# Antibody variants against the FAD assembly factor SdhE

Target, SdhE from Chromatiaceae: MSKHSLHRLRWRCRRGLLELDLLLGNFLEISYESIPDEEKRAFETLLYHSDPDLWRYCLGEEPHPDPVTANVIAKIRRAALS

Starting antibody Fv: VH: QVQLVQSGAEVKKPGASVKVSCKASGYTSTNYSMNWVRQAPRQGLEWMGMIDFLLGIARYAQKFKDRVTMTRDTSTSTVYMELSSLRSEDTAVYYCARRGDDYSGLYGLAYWGQGTLVTVSS VL: DIVMTQTPLSLSVTPGQPASISCRSSESLLSSNGKTLLYWYLHKPGQPPQLLIYLASNRASGVPDRFSGSGSGTDFTLKISRVEAEDVGVYYCMQSQDLPYTFGGGTKVEIK

Modelled complex:
């Protein structure tokens, strides 16, 4: 991934909600580069959700219906534990 | 067989704190958040906040933000709600509640604890 | 905060007659996923609230088919086609579109 693409992703991870920003940002720095390409695409698509929807997915109120995206969300949550 | 079992009724004086527990069983707690909802006498239902059981991250309604703390104990599958600086207006039945299990996860608050009456009187 | 306004405040219904309860939200409850995040609960004294309707129009498990929900956007209705004695209690709408989750003020349903 180019440095410009990673900077663009960092900008998209900043939602204005402290807890969500930390969760997404931490995943991007720790785990994103090591996940399969289809999961990288799923993460990028996930960031198009509204902040309320993204909050519900990432913080345990709504499971995501797409299995690949659900896997990414699980990895986002796991990265917060390390 | 989801069960949410809350701690017993409490009587408190104004200015005190109360900590209500909600022990969960019958499911994998780390996959869910827990919500807290109260009802004062002759009043409607009021959402207080929620805690993500896995991450321990909580969100509170603005009204309670400065007085409420939600925590969890992963070893016992128990969540706690502590409300400080109690006033007579805090007399209410307090419920823990979890979302339902359907495929969309949007079933609403389907599982409820039995409720805990907290009475604040001088 | 999304304000939920219920009408009427109370209903007194002859057994076997229909009842209709209105709920209006201050903002759209249509999520970006195309789901309408509106719920109906029945609360009887001494019991926890009971989920009746999820996603505006779907009956929860074990809820009789005399209960139906409808509406979209900001205007919603709960209908009871034939009110029975066991239906007495306070009905609440709730939204989960945004935090904090908010309830309507409630509608008390009684039997005449």
């Amino acid at each position: 991934m180019s440095k410009h693409s990673l900077h663009r992703l960092r900008w998209r991870c900043r939602r204005g909600l402290l807890e969500l920003d930390l969760l997404l940002g931490n995943f991007l720095e720790i785990s994103y580069e090591s996940i399969p390409d289809e999961e990288k695409r799923a993460f990028e698509t996930l960031l198009y959700h509204s902040d309320p929807d993204l909050w519900r997915y990432c913080l345990g109120e709504e499971p995501h219906p797409d299995p690949v995206t659900a896997n990414v969300i699980a990895k986002i949550r796991r990265a917060a534990l390390s | 067989q989801v069960q949410l079992v809350q701690s017993g009724a409490e009587v408190k004086k104004p200015g005190a704190s109360v900590k209500v527990s909600c022990k969960a069983s019958g499911y994998t707690s780390t996959n869910y958040s827990m919500n807290w909802v109260r009802q004062a006498p002759r009043q409607g239902l009021e959402w207080m906040g929620m805690i993500d059981f896995l991450l321990g991250i909580a969100r509170y309604a603005q009204k309670f933000k400065d007085r409420v703390t939600m925590t969890r104990d992963t070893s016992t599958s128990t969540v706690y709600m502590e409300l400080s600086s109690l006033r007579s207006e805090d007399t209410a039945v307090y419920y823990c509640a979890r979302r339902g299990d359907d495929y969309s996860g949007l079933y609403g608050l389907a599982y409820w604890g039995q409720g805990t009456l907290v009475t604040v009187s001088s | 905060d999304i304000v939920m306004t219920q009408t009427p405040l109370s209903l007194s219904v002859t057994p076997g007659q229909p009842a209709s309860i209105s709920c209006r939200s201050s903002e759209s409850l249509l999520s970006s996923n195309g789901k309408t995040l509106l719920y109906w609960y029945l609360h009887k004294p001494g019991q926890p609230p009971q989920l009746l309707i999820y996603l505006a129009s779907n009956r929860a498990s074990g809820v009789p088919d005399r209960f139906s929900g409808s509406g979209s956007g900001t205007d919603f209705t709960l209908k009871i086609s034939r009110v029975e004695a066991e239906d007495v209690g306070v009905y609440y709408c709730m939204q989960s579109q945004d935090l904090p989750y908010t309830f309507g003020g409630g509608t008390k349903v009684e039997i005449k």

The site on SdhE includes a helical stretch bearing Asp53, Trp55 and Arg56, a loop running from Leu59 through the acidic Glu61 and Glu62, and a helix presenting Arg77 and Leu81. Antibody residues are marked VH or VL, and unmarked residues belong to the target. Numbering is sequential along each chain.

All structures and outcomes here come from computational predictions of the interface, and none has been measured.

## Design 1: VH Leu54Trp and VH Ser104His

In the starting design, VH Leu54 rests against Arg77 and Leu81, while VH Ser104 grazes Glu62 and Pro63. With tryptophan and histidine in their places, predicted binding is greatly reduced. No reliable bound arrangement emerges. The larger rings may crowd the interface, but neither can be blamed individually.

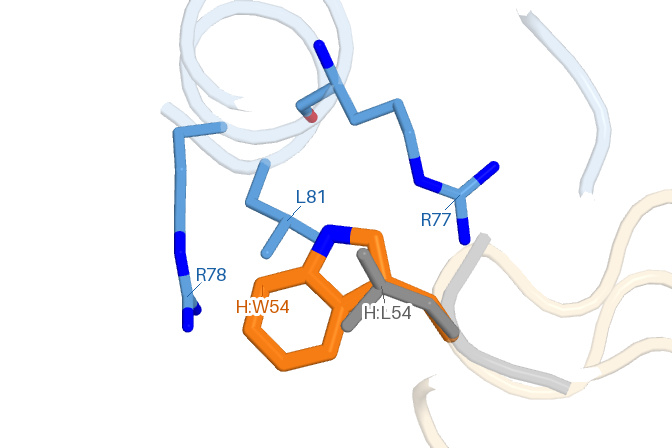
VH Leu54Trp overlaid on the earlier pose near Arg77, Arg78 and Leu81, with the old side chain gray, the new one orange and target residues blue. Dashes in these pictures mark polar contacts in a single prediction; the text goes by what most predictions agree on, which may be fewer bonds.

## Design 2: VL Ser31Asn

VL Ser31, in light contact with Asp53 and Arg56, becomes asparagine. Predicted binding is essentially unchanged, and the edit is dropped. The amide also reaches Glu62, but its contacts are all glancing, probably too faint to matter.

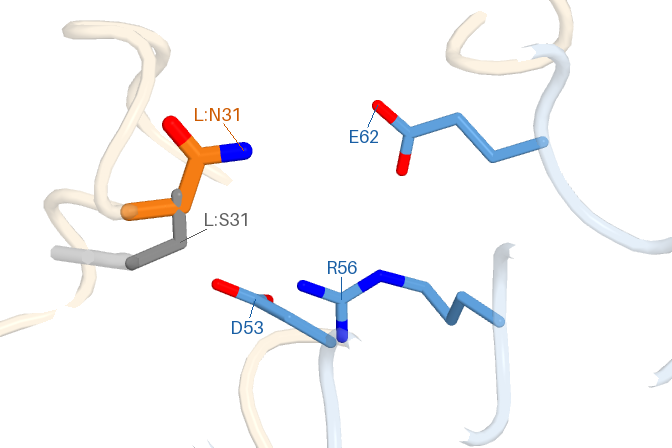
VL Ser31Asn beside target Asp53, Arg56 and Glu62.

## Design 3: VH Arg59Ala and VH Tyr103Leu

VH Arg59 lies against Trp55, whereas VH Tyr103 has no consistent target partner. Changing them to alanine and leucine leaves computed binding about level, so the starting design stays. Alanine still meets Trp55, suggesting that this contact does not need a long, charged side chain.

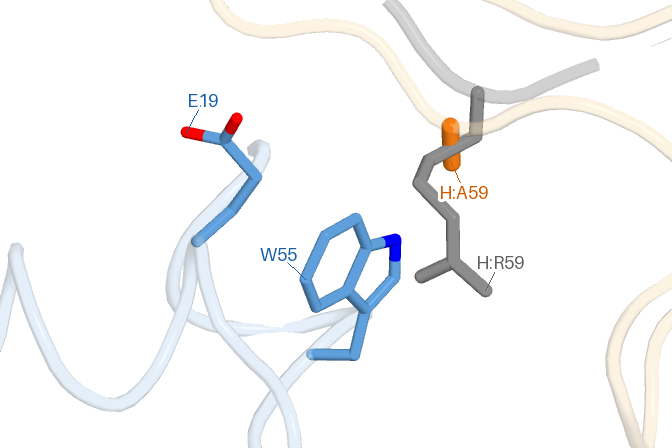
VH Arg59Ala with target Glu19 and Trp55.

## Design 4: VH Asp52Glu and VH Arg99Tyr

VH Asp52 touches Leu59 and forms a salt bridge with Arg77. VH Arg99 leans on Glu61 and hydrogen-bonds to the backbone of Gly60 and Glu61. The double variant is expected to be a much weaker binder. Its placement on the target is uncertain. A longer acid could misalign the salt bridge, and tyrosine removes a positive charge beside the acidic loop.

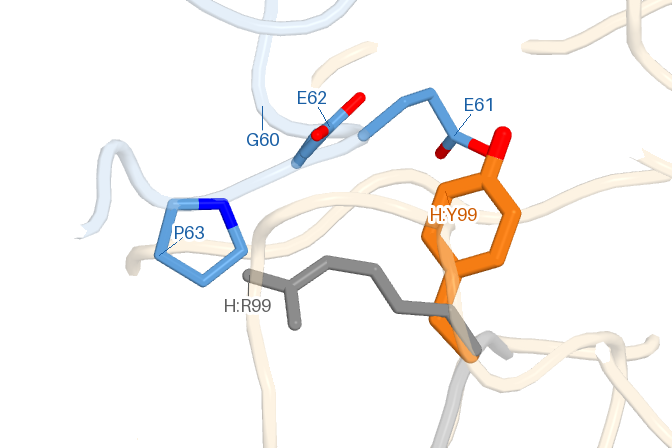
VH Arg99Tyr superimposed on the earlier pose, with target Gly60 through Pro63.

## Design 5: VH Ile57Gly and VL Leu37Thr

Glycine replaces VH Ile57, which sits against Glu19, and threonine replaces VL Leu37, which brushes Arg56. Computed binding goes down sharply. The model offers no dependable complex, though both edits shrink hydrophobic side chains and may cost packing.

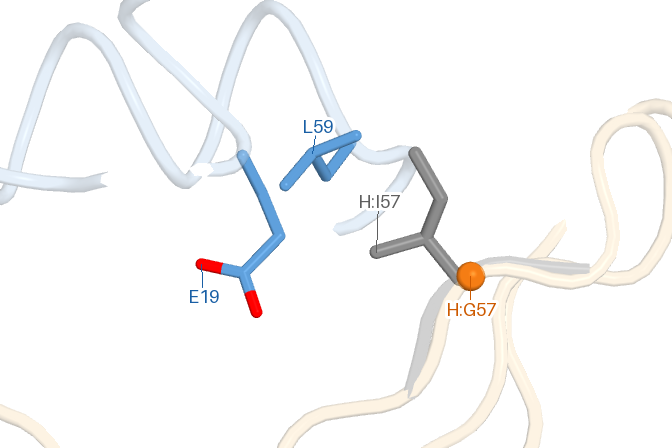
VH Ile57Gly placed on the earlier pose, near target Glu19 and Leu59.

## Design 6: VH Leu54Glu and VH Arg99Leu

VH Leu54, next to Arg77 and Leu81, becomes an acid, while VH Arg99, bonded to the loop backbone, becomes leucine. This design underperforms badly in silico. It has no well-defined pose to inspect. A leucine side chain cannot donate arginine's hydrogen bonds, but this pair alone cannot show which edit is responsible.

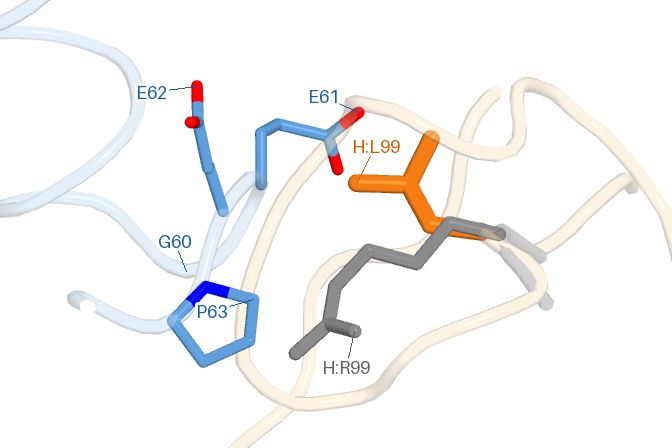
VH Arg99Leu overlaid on the earlier pose beside target Gly60, Glu61, Glu62 and Pro63.

## Design 7: VH Ile57Ala and VH Arg99Thr

These edits shorten VH Ile57, the neighbor of Glu19, and VH Arg99, the partner of Gly60 and Glu61. Together they are predicted to impair binding severely. Again the antibody cannot be placed with confidence. Lost packing, lost hydrogen bonds or both could account for this.

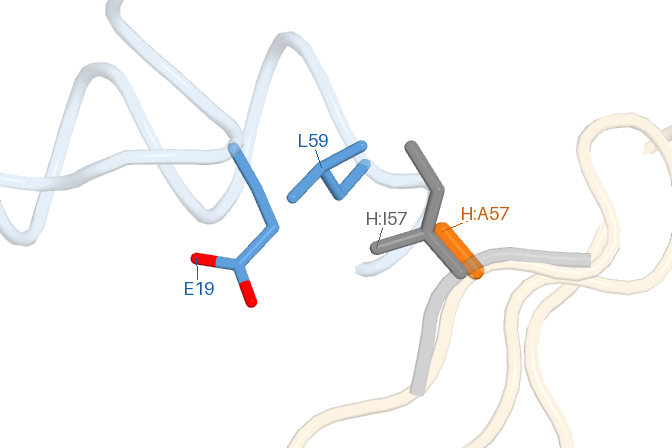
VH Ile57Ala mapped onto the earlier pose, with target Glu19 and Leu59.

## Design 8: VH Leu54Glu

VH Leu54, which contacts Arg77 and Leu81, now changes to glutamate alone. Predicted binding is improved, making this the best design so far. The glutamate forms a salt bridge with Arg77, and elsewhere VL Leu37 settles against Arg56. Charge pairing seems to suit this position better than hydrophobic contact. By inference, the loss in design 6 stems from VH Arg99Leu.

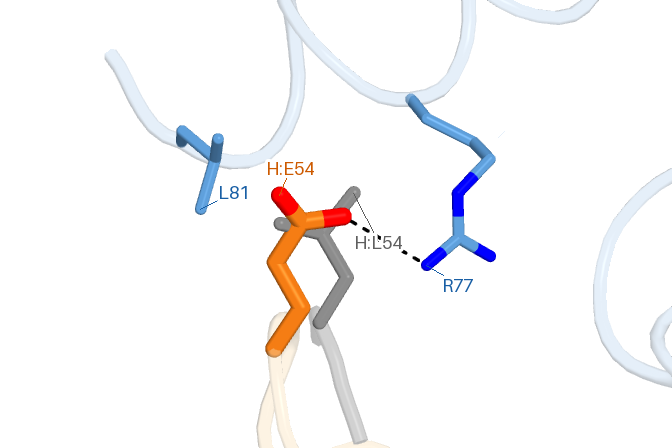
VH Leu54Glu next to target Arg77 and Leu81.

## Design 9: VH Leu55Asp

With VH Glu54 retained, aspartate replaces the adjacent VH Leu55, which also lies against Arg77 and Leu81. Computed binding falls steeply. No trustworthy pose results. This position probably needs nonpolar bulk against Leu81, and another acid near VH Asp52 and VH Glu54 may add repulsion.

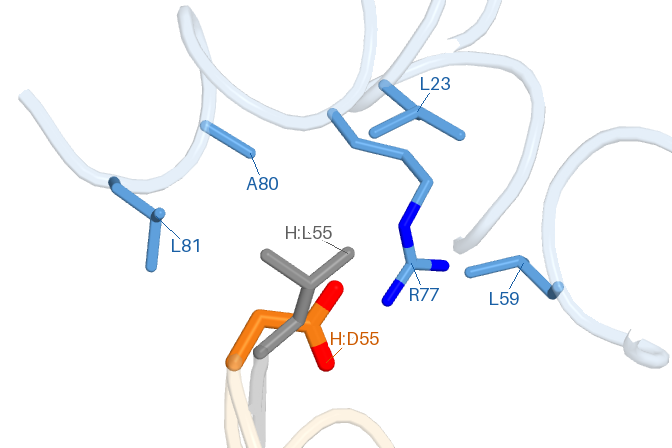
VH Leu55Asp superimposed on the earlier pose among target Leu23, Leu59, Arg77, Ala80 and Leu81.

## Design 10: VL Leu37Tyr and VL Tyr101Arg

In the best design so far, VL Leu37 rests on Arg56, and VL Tyr101 has no stable target contact. The variant with tyrosine and arginine at these respective positions outperforms it in silico, and both edits are carried forward.

VL Tyr37 lies against Arg56 and Glu62 and hydrogen-bonds to both. VL Arg101 makes a salt bridge with Glu61, and VL Ser31 gains a hydrogen bond to Asp53. Both new side chains plausibly suit this charged surface, although this comparison cannot divide the credit.

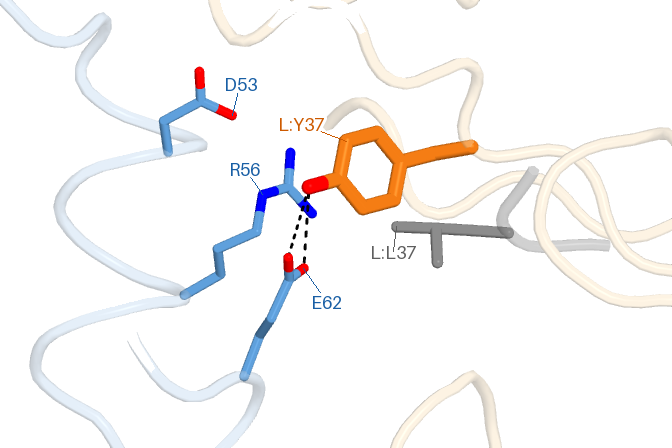
VL Leu37Tyr with target Asp53, Arg56 and Glu62.

## Design 11: VH Ile57Ala and VL Tyr37Leu

VH Ile57, now touching Glu19 and Leu59, becomes alanine, and VL Tyr37, bonded to Arg56 and Glu62, returns to leucine. A far weaker binder is expected. The bound geometry is unresolved, but leucine lacks tyrosine's hydroxyl and alanine offers little packing surface. Designs 5 and 7 also trim VH Ile57 and fare poorly, which implicates that position without isolating it.

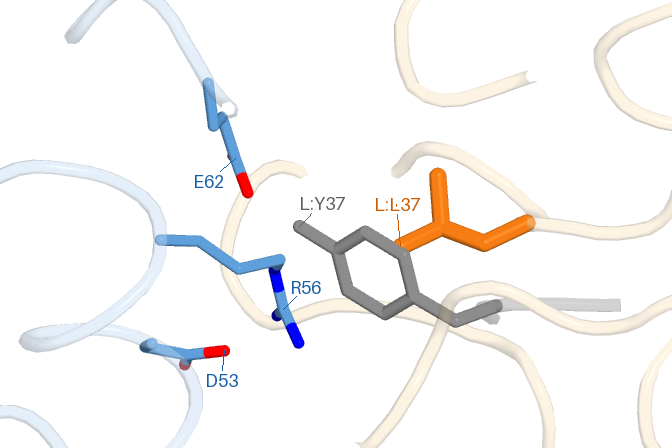
VL Tyr37Leu near target Asp53, Arg56 and Glu62.

## Design 12: VH Asp52Leu

VH Asp52, which contacts Leu59 and pairs with Arg77, gives way to the similarly shaped but uncharged leucine. Predicted binding is much reduced. Leucine still touches Leu59, but the salt bridge disappears. VH Ser33 also loses its hydrogen bonds to the backbone of Leu59 and Gly60, and VH Met50 parts from Glu61. The aspartate therefore appears to hold neighboring contacts in register.

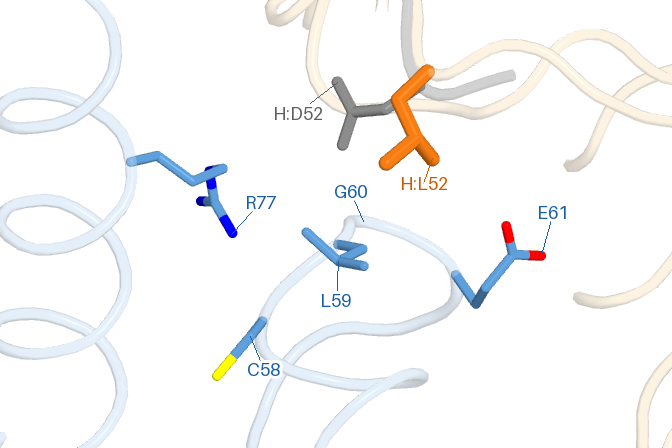
VH Asp52Leu with target Cys58 through Glu61, and Arg77.

## Design 13: VH Met50Tyr

Tyrosine replaces VH Met50, which nestles against Glu61. The edit is predicted to impair binding heavily. The new ring contacts Glu61 and Trp55, its side chain hydrogen-bonds to the latter, and VH Glu54 now reaches Leu81. However, hydrogen bonds vanish between VH Asn31 and Arg77 and between VH Ser33 and the loop backbone. The rigid ring likely shifts the interface, so its local gains come at a greater cost nearby.

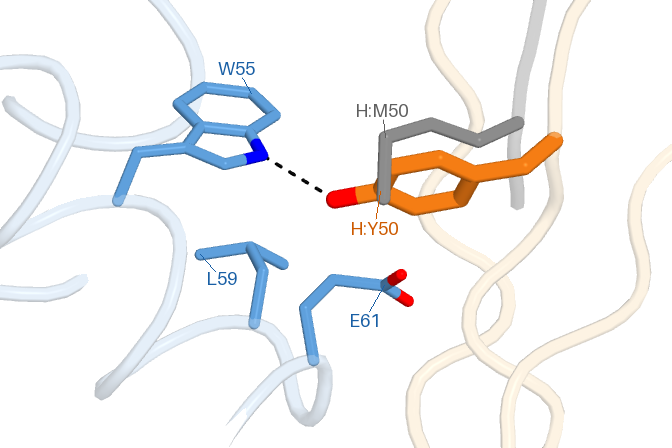
VH Met50Tyr among target Trp55, Leu59 and Glu61.

## Design 14: VH Ala58Thr and VL Leu99Phe

VH Ala58 only skims Glu19, while VL Leu99 presses on Trp55. With threonine and phenylalanine there, computed binding goes up, and this becomes the best design so far. VH Thr58 makes faint contact with Glu19 and Trp55, and VL Phe99 stays against Trp55. Aromatic packing is a plausible cause, but neither edit is tested alone. VL Arg101 also now sits near the like-charged Arg56.

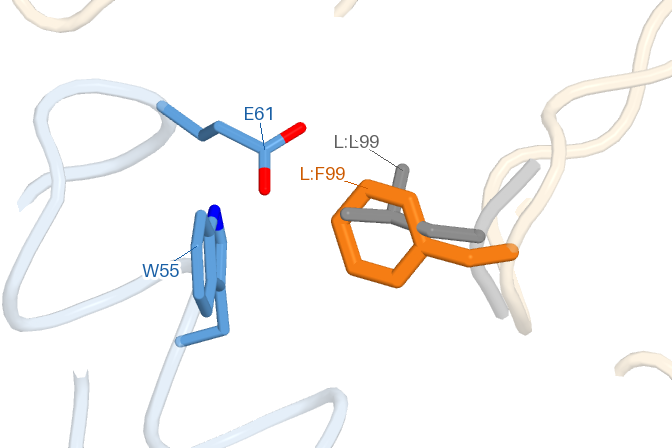
VL Leu99Phe beside target Trp55 and Glu61.

## Design 15: VL Arg101Tyr

VL Arg101, paired with Glu61 and close to Arg56, reverts to tyrosine. The design underperforms in silico, so arginine stays. Tyrosine scarcely reaches Glu61, suggesting that the salt bridge outweighs any repulsion from Arg56.

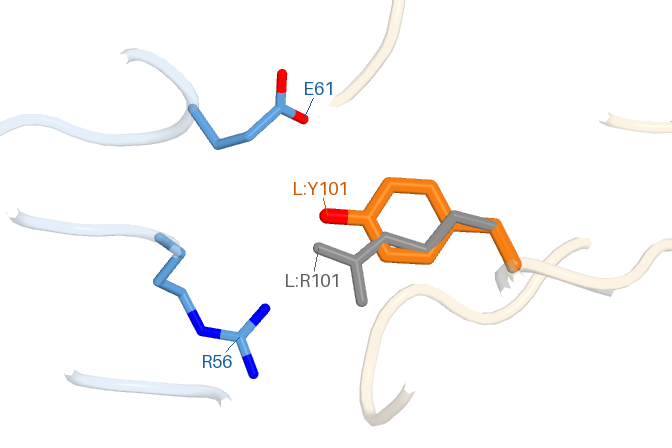
VL Arg101Tyr with target Arg56 and Glu61.

## The best design overall

Design 14 is expected to be a much stronger binder than the starting antibody, and its interface is modelled with confidence. It carries VH Leu54Glu, VH Ala58Thr, VL Leu37Tyr, VL Leu99Phe and VL Tyr101Arg.

Its sequence: VH: QVQLVQSGAEVKKPGASVKVSCKASGYTSTNYSMNWVRQAPRQGLEWMGMIDFELGITRYAQKFKDRVTMTRDTSTSTVYMELSSLRSEDTAVYYCARRGDDYSGLYGLAYWGQGTLVTVSS VL: DIVMTQTPLSLSVTPGQPASISCRSSESLLSSNGKTYLYWYLHKPGQPPQLLIYLASNRASGVPDRFSGSGSGTDFTLKISRVEAEDVGVYYCMQSQDFPRTFGGGTKVEIK

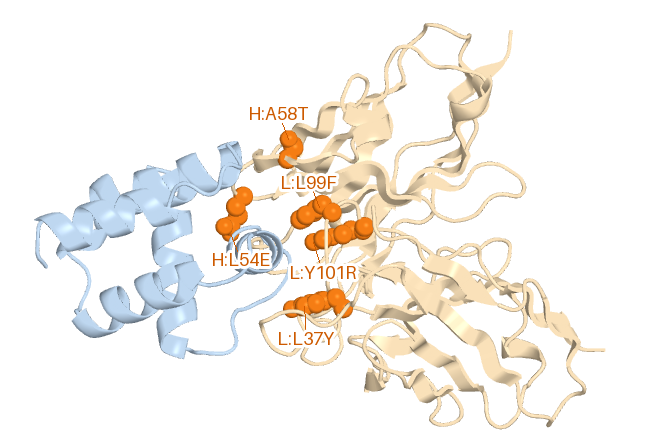
The whole final complex, with SdhE pale blue, the antibody pale orange and side chains that differ from the start as orange spheres.

## What SdhE wants from a binder

Around Arg77, the predictions favor the acids VH Asp52 and VH Glu54, with hydrophobic VH Leu55 covering Leu81 and probably VH Ile57 covering Leu59. Along the acidic loop, they favor positive charge at VL Arg101 and apparently VH Arg99, a flexible VH Met50, and intact hydrogen bonds from VH Ser33 to the target backbone. Paired edits also support a hydrogen-bonding aromatic, VL Tyr37, against Arg56 and Glu62, and another ring, VL Phe99, against Trp55.

The predictions argue against a nonpolar replacement for VH Asp52, an acid in place of VH Leu55, or tyrosine in place of VH Met50. Less directly, they also warn against shrinking VH Ile57 or replacing VH Arg99.